Antibody Fv substitutions against a Morganella morganii DUF551 domain-containing protein

Target sequence: MNTNMVRLRKDTAPGRPEFAADCRTRHRQKEMKMEWIKCSEKMPEDRSGVLLWDADIEEVISGHYSHKTQLFYHHGHLIENEITHWCMPPQPPDGG

Starting Fv, numbered sequentially along each chain: VH: EVKLHQSGAELVNPGASVKISCKAPGYDSKKFVIEWVKQRPGHGLEWIGEILPYFGETNYNEKFKDKATFTADTSSNTAYMQLSSLTSDDSAVYYCAKLALRYWGQGTTVTVSS VL: DIELTQSPSSMYASLGERVTITCKASQDISRSLNWFQQKPGKSPKTLIYHSKYLQDGVPSRFSGSGSGQDYSLIISSLEFEDMGIYYCLQFDSGSWTFGGGTKLELK

Co-folded model of the target and the binder:
């Protein structure tokens, strides 16, 4: 439906992006660390659910990227704050 | 500092329509969103919806989807909300706002005569 | 719609008193919550945004906290000018919704 982002003063430390989502490696069998990806280097796939670094409030928020508008959205609302990094969210916990 | 300037008070007949304006700089930005809010005495605050003027995209609260229509003119930096089929329940102060309601216009009082 | 339950609905407090107003959401809203003050005949004025950040120009006696479903606005030492009605707003998802308001009056 609709949600938006609020511009805030920064007072927190940055997080880390997660690994690239389309890569399957022979050595990735245990724990994977999240690695932040700079938006200046690569953007997420269209409308893929990702974690975002909101540089205006220095917090992690959820959202997606639109290739059509080249902007970030949270629950269908435009994010007006500056988004500088993204990562894939952690995989769901194992079935049990 | 963000300033939003709304059109003046309206006294209107039941069944008519009214169009409220909201002027602010920046409507030609892709990252600009205007929110609309209703306040009736004794009924608190209600979010009506929003418009992204650059794209012309709108999101409406379902309660107001048949009452309010949002438009914008980016060349004049003005957003509009039209209220249709007015009844006494539409008598209220209407606000525009931005940045998740961090900045508010001065309000436009609409009075529907009985 | 996400419901916001604001408490108390009204209160009296003395100058210098610590005042706490609460807002409880019907689900986790991820700190997407703002606090506003409204005086008679005026538009709302934003005090706190994104649950804890002070809007520019707002006195430091105002603060906000909370996460998940439970949020608070705190006035550390009440001043004469703080009288008015206080509202919370969630902007996390769905149609945005406001709390019912808290009328704060001086004794």
């Amino acid at each position: 439906m609709n949600t938006n982002m609020v511009r805030l003063r920064k007072d927190t430390a940055p997080g880390r992006p997660e690994f690239a989502a389309d890569c399957r490696t022979r050595h990735r069998q245990k724990e994977m660390k999240m690695e932040w990806i700079k938006c200046s280097e690569k953007m997420p796939e269209d409308r893929s659910g990702v974690l975002l670094w909101d540089a205006d409030i220095e917090e992690v928020i959820s959202g997606h990227y639109s290739h059509k508008t080249q902007l970030f959205y949270h629950h269908g609302h435009l994010i007006e704050n500056e988004i500088t990094h993204w990562c894939m969210p952690p995989q769901p916990p194992d079935g049990g | 500092e963000v300033k939003l300037h709304q059109s003046g008070a309206e006294l209107v007949n039941p069944g008519a329509s009214v169009k409220i304006s909201c002027k602010a700089p920046g409507y030609d930005s892709k990252k600009f969103v205007i929110e609309w809010v209703k306040q009736r005495p004794g009924h608190g605050l209600e979010w009506i919806g929003e418009i992204l003027p650059y794209f012309g995209e709108t999101n409406y609260n379902e309660k107001f989807k048949d009452k309010a229509t949002f438009t914008a003119d980016t060349s004049s930096n003005t957003a509009y909300m039209q209220l249709s089929s007015l009844t006494s329940d539409d008598s209220a102060v209407y606000y525009c706002a931005k940045l998740a309601l961090r900045y508010w216009g001065q309000g436009t009082t609409v009075t529907v005569s009985s | 719609d996400i419901e916001l339950t604001q408490s108390p609905s009204s209160m009296y407090a003395s100058l210098g008193e610590r005042v706490t107003i609460t807002c409880k959401a019907s689900q986790d809203i991820s700190r997407s919550l703002n606090w506003f003050q409204q005086k008679p005949g005026k538009s709302p004025k934003t005090l706190i945004y994104h649950s804890k950040y002070l809007q520019d120009g707002v006195p430091s006696r105002f603060s906000g906290s909370g996460s998940g479903q439970d949020y608070s606005l705190i006035i550390s030492s009440l001043e004469f000018e703080d009288m008015g009605i206080y509202y919370c707003l969630q902007f996390d998802s769905g149609s945005w919704t406001f709390g019912g308001g808290t009328k704060l009056e001086l004794k």

All structures here are computed, and every gain, loss or tie in binding is a prediction rather than a measurement.

Round 1. VH R102, in CDR-H3, rests against target V6, and VL S93, in CDR-L3, against target H75. Does predicted binding go up, go down or stay flat after VH R102I with VL S93T? Down. VL T93 still meets H75, but VH I102 finds no lasting partner and the pose shifts. Losing the V6 contact may matter, though neither substitution is tested alone. The starting Fv remains the working design.

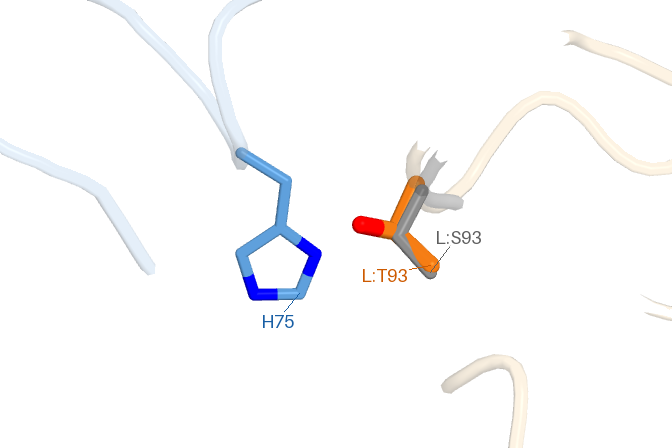
VL S93T beside target H75, with the old binder laid onto the new pose (old side chain gray, new orange, target residues blue). Here and below, any dashes link polar atoms that lie close in one sampled model; the text goes by what most predictions agree on, which may be fewer bonds.

Round 2. VH K30, in CDR-H1, grazes target T69, L71 and L78. Imagine a binder that differs from the working design only by VH K30F: how would its predicted affinity compare? Much lower, and the substitution is dropped. The variant cannot be placed reliably on the target, and the lysine's faint contacts do not explain so large a loss.

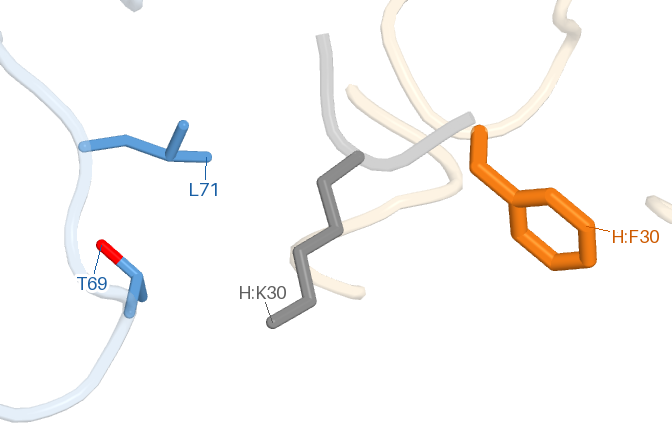
VH K30F near target T69 and L71, with the variant laid onto the earlier pose.

Round 3. VL L54, in CDR-L2, has no regular target contact, while VL D92, in CDR-L3, hydrogen-bonds to target H74 and, through backbone, to H74 and H75. How do VL L54W and D92S together change predicted affinity? They probably lower it, and neither is kept. The pose moves, VL W54 reaches target R9, and VL S92 retains only the backbone bond to H74. The new contact may not repay the lost polar bonds.

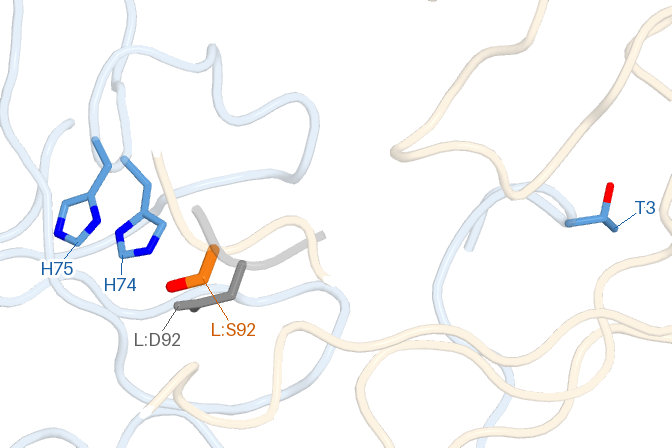
VL D92S with target T3, H74 and H75.

Round 4. VH F55, in CDR-H2, lies against target T69 and L71, and VH L99, in CDR-H3, against target E80. Is modelled binding up, down or flat after VH F55W with L99I? Far down, so both are discarded. No dependable pose emerges. A larger ring or branching near the backbone could disturb the fit, but the two effects cannot be separated.

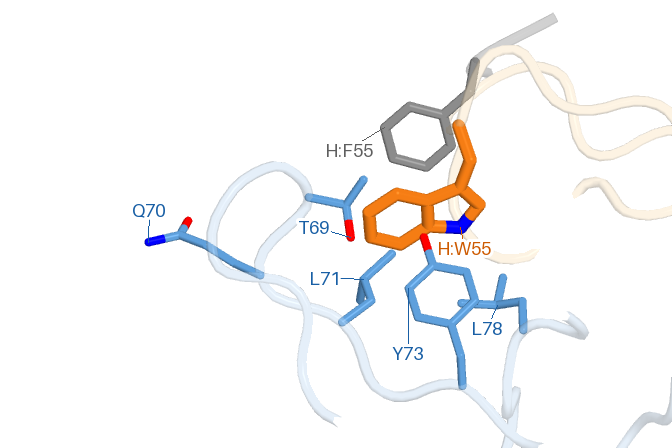
VH F55W among target T69, Q70, L71, Y73 and L78, with the variant laid onto the earlier pose.

Round 5. VL Y53, in CDR-L2, contacts target L8 and E59 and hydrogen-bonds to the latter; VL D92 bonds to target H74 and H75. How would a version carrying VL Y53F and D92Q compare in predicted affinity? Much lower, and the pair is set aside. The complex is too uncertain to read contacts from. Removing a hydroxyl and a negative charge together may weaken separate polar patches.

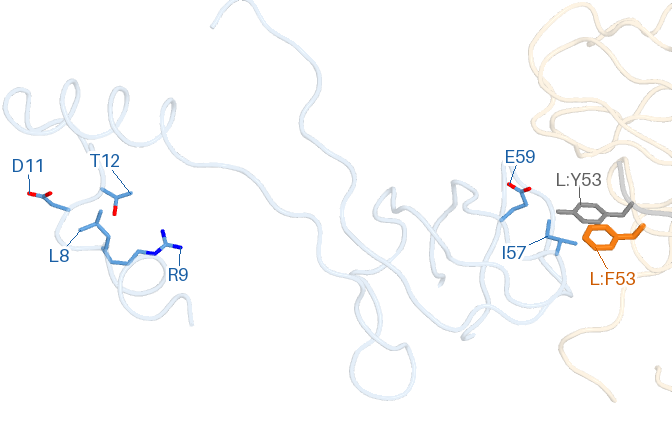
VL Y53F with target L8, R9, D11, T12, I57 and E59.

Round 6. VH A100, in CDR-H3, sits against target V6. How does VH A100R change predicted affinity? It probably raises it, and the variant becomes the working design. The pose shifts, leaving the arginine only brushing target E80 and N81. With so little direct contact, the gain may come from the way the whole Fv settles.

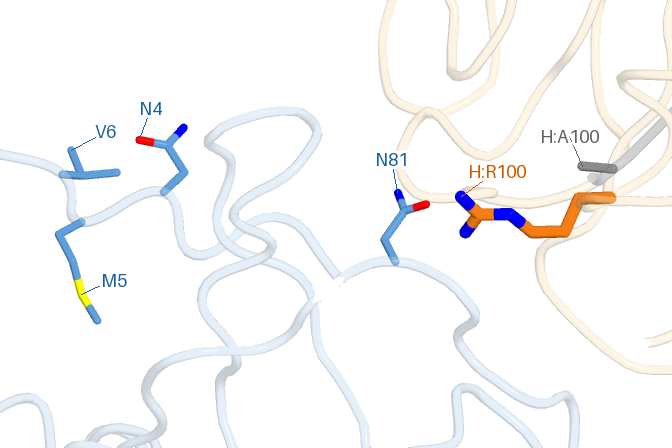
VH A100R with target N4, M5, V6 and N81.

Round 7. VL K52, in CDR-L2, now forms a salt bridge with target E59. Up, down or flat: where does VL K52G take predicted binding? Down, so the lysine stays. Glycine makes no lasting contact, and the backbone bond from VH L99 to target E80 also disappears. Losing the charge pair or loosening the loop could be responsible.

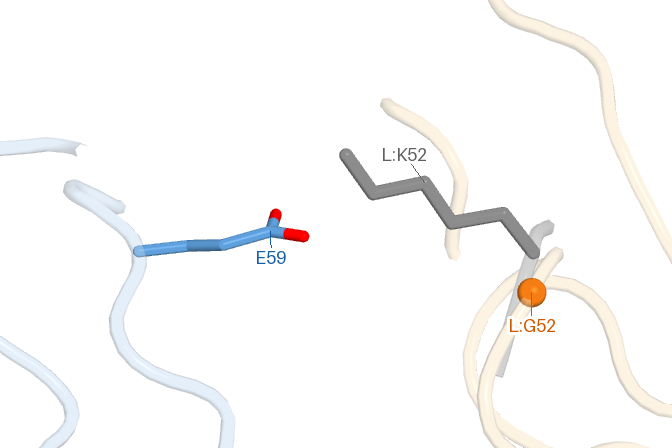
VL K52G beside target E59.

Round 8. VL R31, in CDR-L1, also makes a salt bridge with target E59. Suppose VL R31P is the only difference from the working design: how would computed affinity compare? Lower, and arginine is retained. Proline only skims target I57, E59 and I61. VL Y53 loses its hold on E59, and VH L99 its backbone bond to target E80, suggesting that the bridge steadies other contacts too.

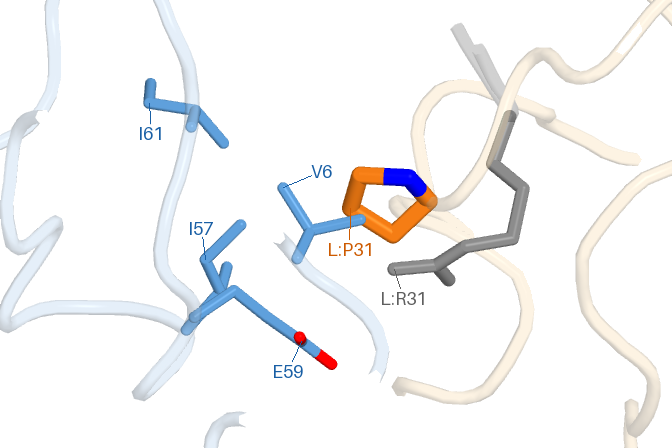
VL R31P with target V6, I57, E59 and I61.

Round 9. VH L99 leans on target E80 and makes a backbone hydrogen bond to it. What does VH L99Q do to predicted affinity? It probably leaves it about unchanged, so leucine stays. Glutamine keeps the backbone bond without the packing, while the links from VH K31 to target N81 and from VL K52 to target E59 lapse. The backbone bond may count for more than the leucine's packing.

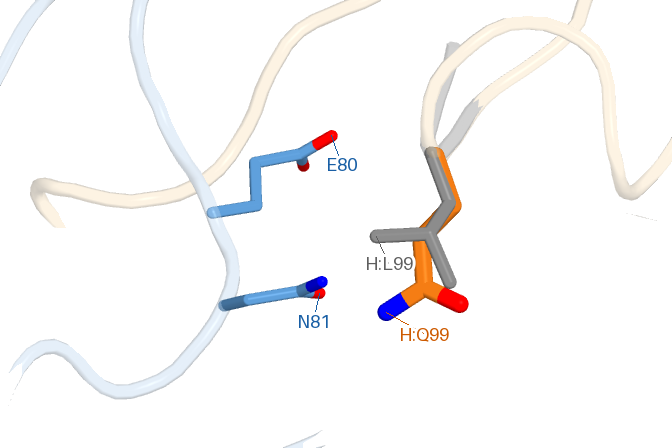
VH L99Q with target E80 and N81.

Round 10. VH K30 lightly contacts target T69, Q70, L71 and L78, while VH E50, in CDR-H2, lies against target H77 and hydrogen-bonds to it. Is predicted binding up, down or flat after VH K30R with E50Q? Down, and neither carries forward. VH R30 gains a bond to the T69 backbone; VH Q50 still bonds to H77 but loses the packing. An acid may suit that histidine better than an amide, although the pairing leaves this open.

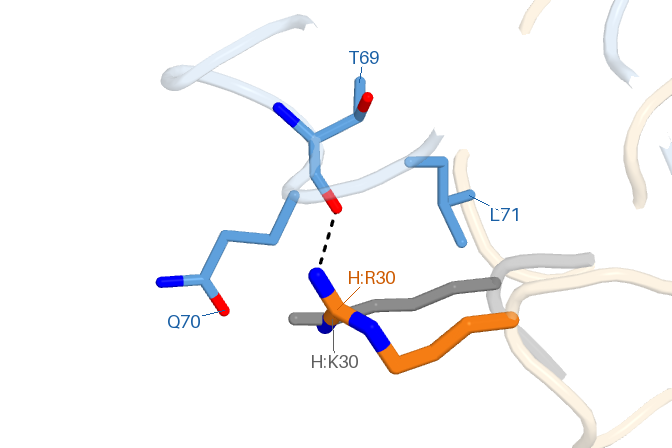
VH K30R with target T69, Q70 and L71.

Round 11. VH L99 holds target E80, and VL D92 bonds to target H74 and H75. Imagine the working design with VH L99R and VL D92F: how would its expected affinity compare? Lower, so both are dropped. VH R99 trades E80 for a hydrogen bond to target N81. VL F92 lies against H74 and keeps only the backbone bond there, and VL Y53 stops packing against target E59. The new contacts seem a poor exchange.

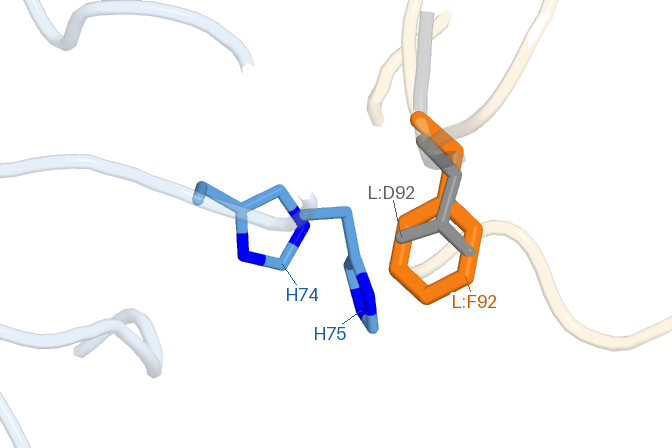
VL D92F with target H74 and H75.

Round 12. VL Y53 now touches target I57 and E59, hydrogen-bonding to the I57 backbone and to E59. How does VL Y53R change modelled affinity? Probably very little, and it is not adopted. Arginine preserves the I57 interactions but, despite its charge, does not engage E59. A bond from this position to E59 therefore appears dispensable here.

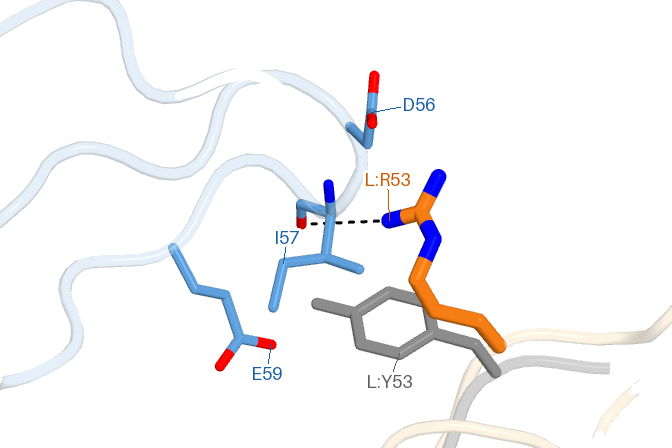
VL Y53R with target D56, I57 and E59.

Round 13. VL W96, in CDR-L3, presses against target H77 and hydrogen-bonds to it. Does VL W96G send predicted binding up, send it down or leave it flat? Down, so tryptophan stays. Glycine loses touch with the target, VH E50 stops packing against H77, and VL D92 loses its backbone bond to target H74. New contacts from VL F91 to H77 and from VH K30 to target L71 apparently cannot replace a ring that both shelters and bonds the histidine.

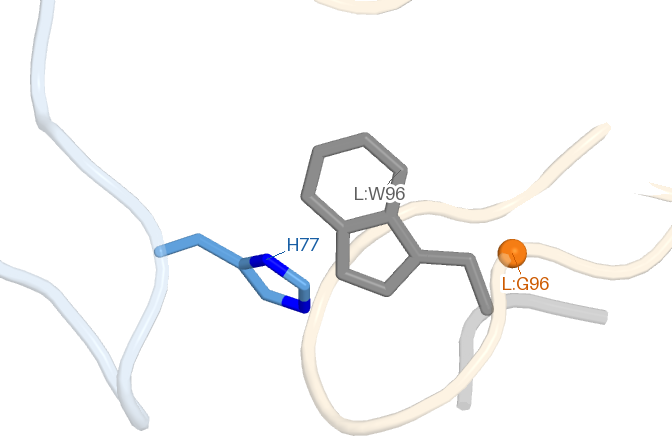
VL W96G beside target H77.

Round 14. VH K30 grazes target T69, Q70, L71 and L78, and VL Y53 bonds to target I57 and E59. How would a binder with VH K30F and VL Y53L compare in predicted affinity? Lower, and the working design stands. VH F30 just reaches target T3 and L71, while VL L53 touches I57 without hydrogen bonding. The lost bonds may hurt, but VH K30F fared badly alone in round 2 and could account for the drop.

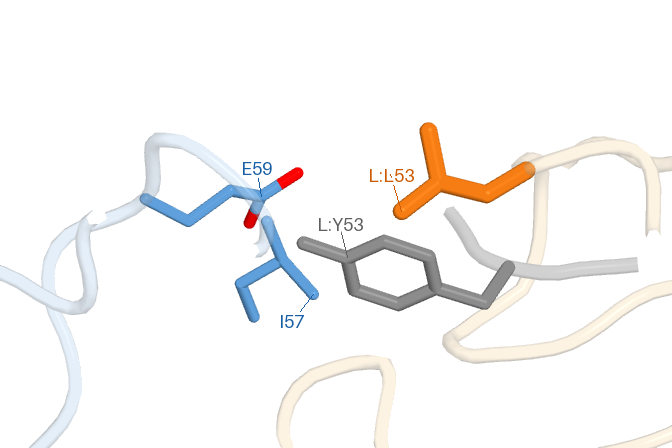
VL Y53L with target I57 and E59.

Round 15. VH F32, in CDR-H1, makes only glancing contact with target E80. How does VH F32V change predicted affinity? It probably leaves it about the same, and is not taken up. Valine skims target L78 and E80, so the ring seems to contribute little to the interface.

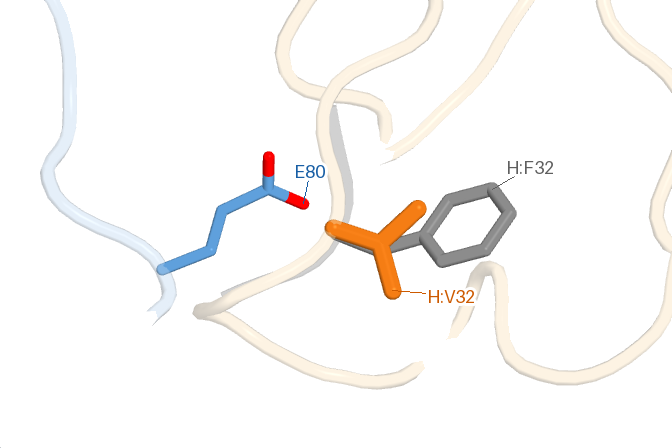
VH F32V beside target E80.

Round 16. VH L52, in CDR-H2, rests on target L78, and VL G94, in CDR-L3, makes a backbone bond to target H77. Is computed binding up, down or flat after VH L52S with VL G94A? Up, and both enter the working design. Serine only brushes L78, and alanine keeps the H77 bond. VH E57 now touches and hydrogen-bonds to target Y73, and VH K98 forms a salt bridge with target E80. These gains may outweigh the lost links from VH K31 to target N81, VL D92 to target H74 (backbone) and VL S93 to target H75. Neither substitution can be credited alone.

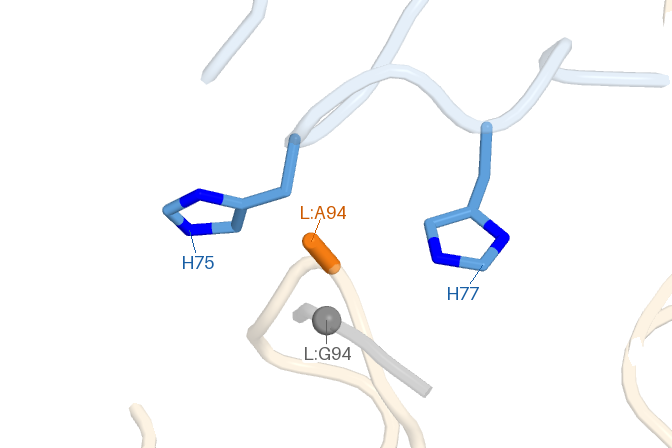
VL G94A with target H75 and H77.

Round 17. VL Y53 at this stage lies against target E59 and hydrogen-bonds to it. Picture the working design altered only by VL Y53H: how would its predicted affinity compare? Higher, so histidine is carried forward. It makes the same kinds of contact with E59, which leaves the gain unexplained, though a smaller polar ring may fit more comfortably.

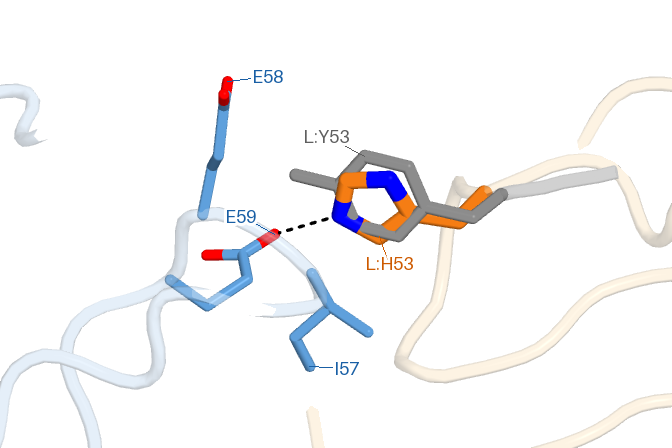
VL Y53H with target I57, E58 and E59.

Round 18. VH R100 now has no consistent target contact. How does VH R100E change predicted affinity? It probably leaves it roughly unchanged, and arginine remains. Glutamate finds no partner either. Tolerance of the reversed charge suggests that this design does not rely on a positive charge here.

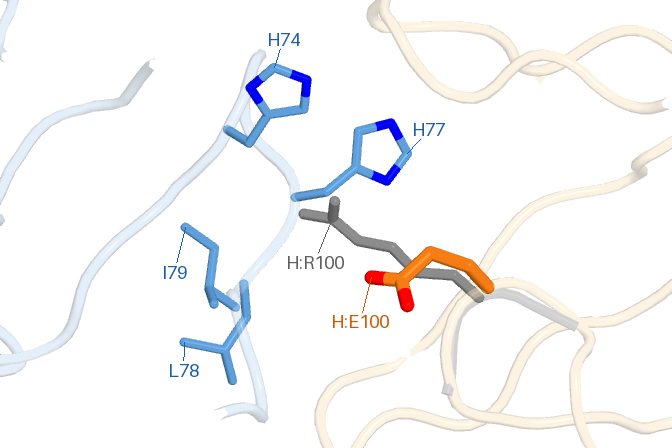
VH R100E with target H74, H77, L78 and I79.

The best design carries VH L52S and A100R with VL Y53H and G94A. It is predicted to bind far better than the starting Fv, with a confidently modelled interface.

Final sequence: VH: EVKLHQSGAELVNPGASVKISCKAPGYDSKKFVIEWVKQRPGHGLEWIGEISPYFGETNYNEKFKDKATFTADTSSNTAYMQLSSLTSDDSAVYYCAKLRLRYWGQGTTVTVSS VL: DIELTQSPSSMYASLGERVTITCKASQDISRSLNWFQQKPGKSPKTLIYHSKHLQDGVPSRFSGSGSGQDYSLIISSLEFEDMGIYYCLQFDSASWTFGGGTKLELK

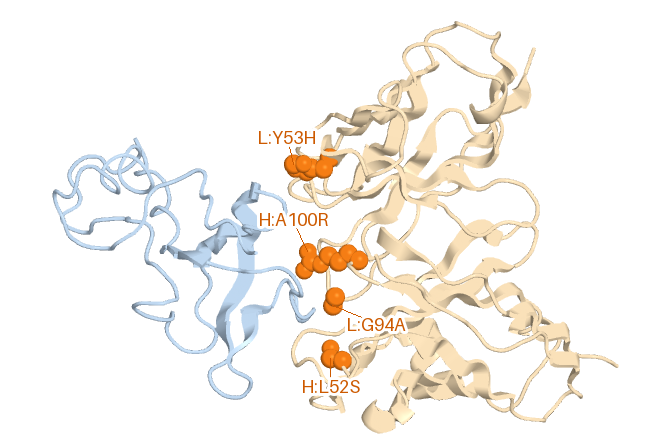
The whole final complex, with the target pale blue, the binder pale orange and side chains that differ from the start as orange spheres.

The predictions favor a binder that holds the target at E59, the H74 to H77 loop and E80. Target E59 suits a positive partner at VL R31 and a small polar ring at VL H53, with VL Y49 and H50 covering nearby target I57. Target H77 favors the large, hydrogen-bonding ring of VL W96 and is also held by VH W47, the acid of VH E50 and backbone bonds from VL S93 and A94. VL D92 bonds to target H74 and H75; every replacement fared worse, though always alongside another substitution.

Target E80 takes a salt bridge from VH K98 and backbone bonds from VH V33 and L99. Alongside, VH F55 covers target T69 and L71, VH E57 bonds to target Y73, and the small VH S52 is favored in combination with VL A94. VH positions 32 and 100 appear tolerant, as does VH 99 of glutamine. The predictions argue against glycine at VL 52 or 96, proline at VL 31, phenylalanine at VH 30, and in general against trading polar bonds for hydrophobic bulk.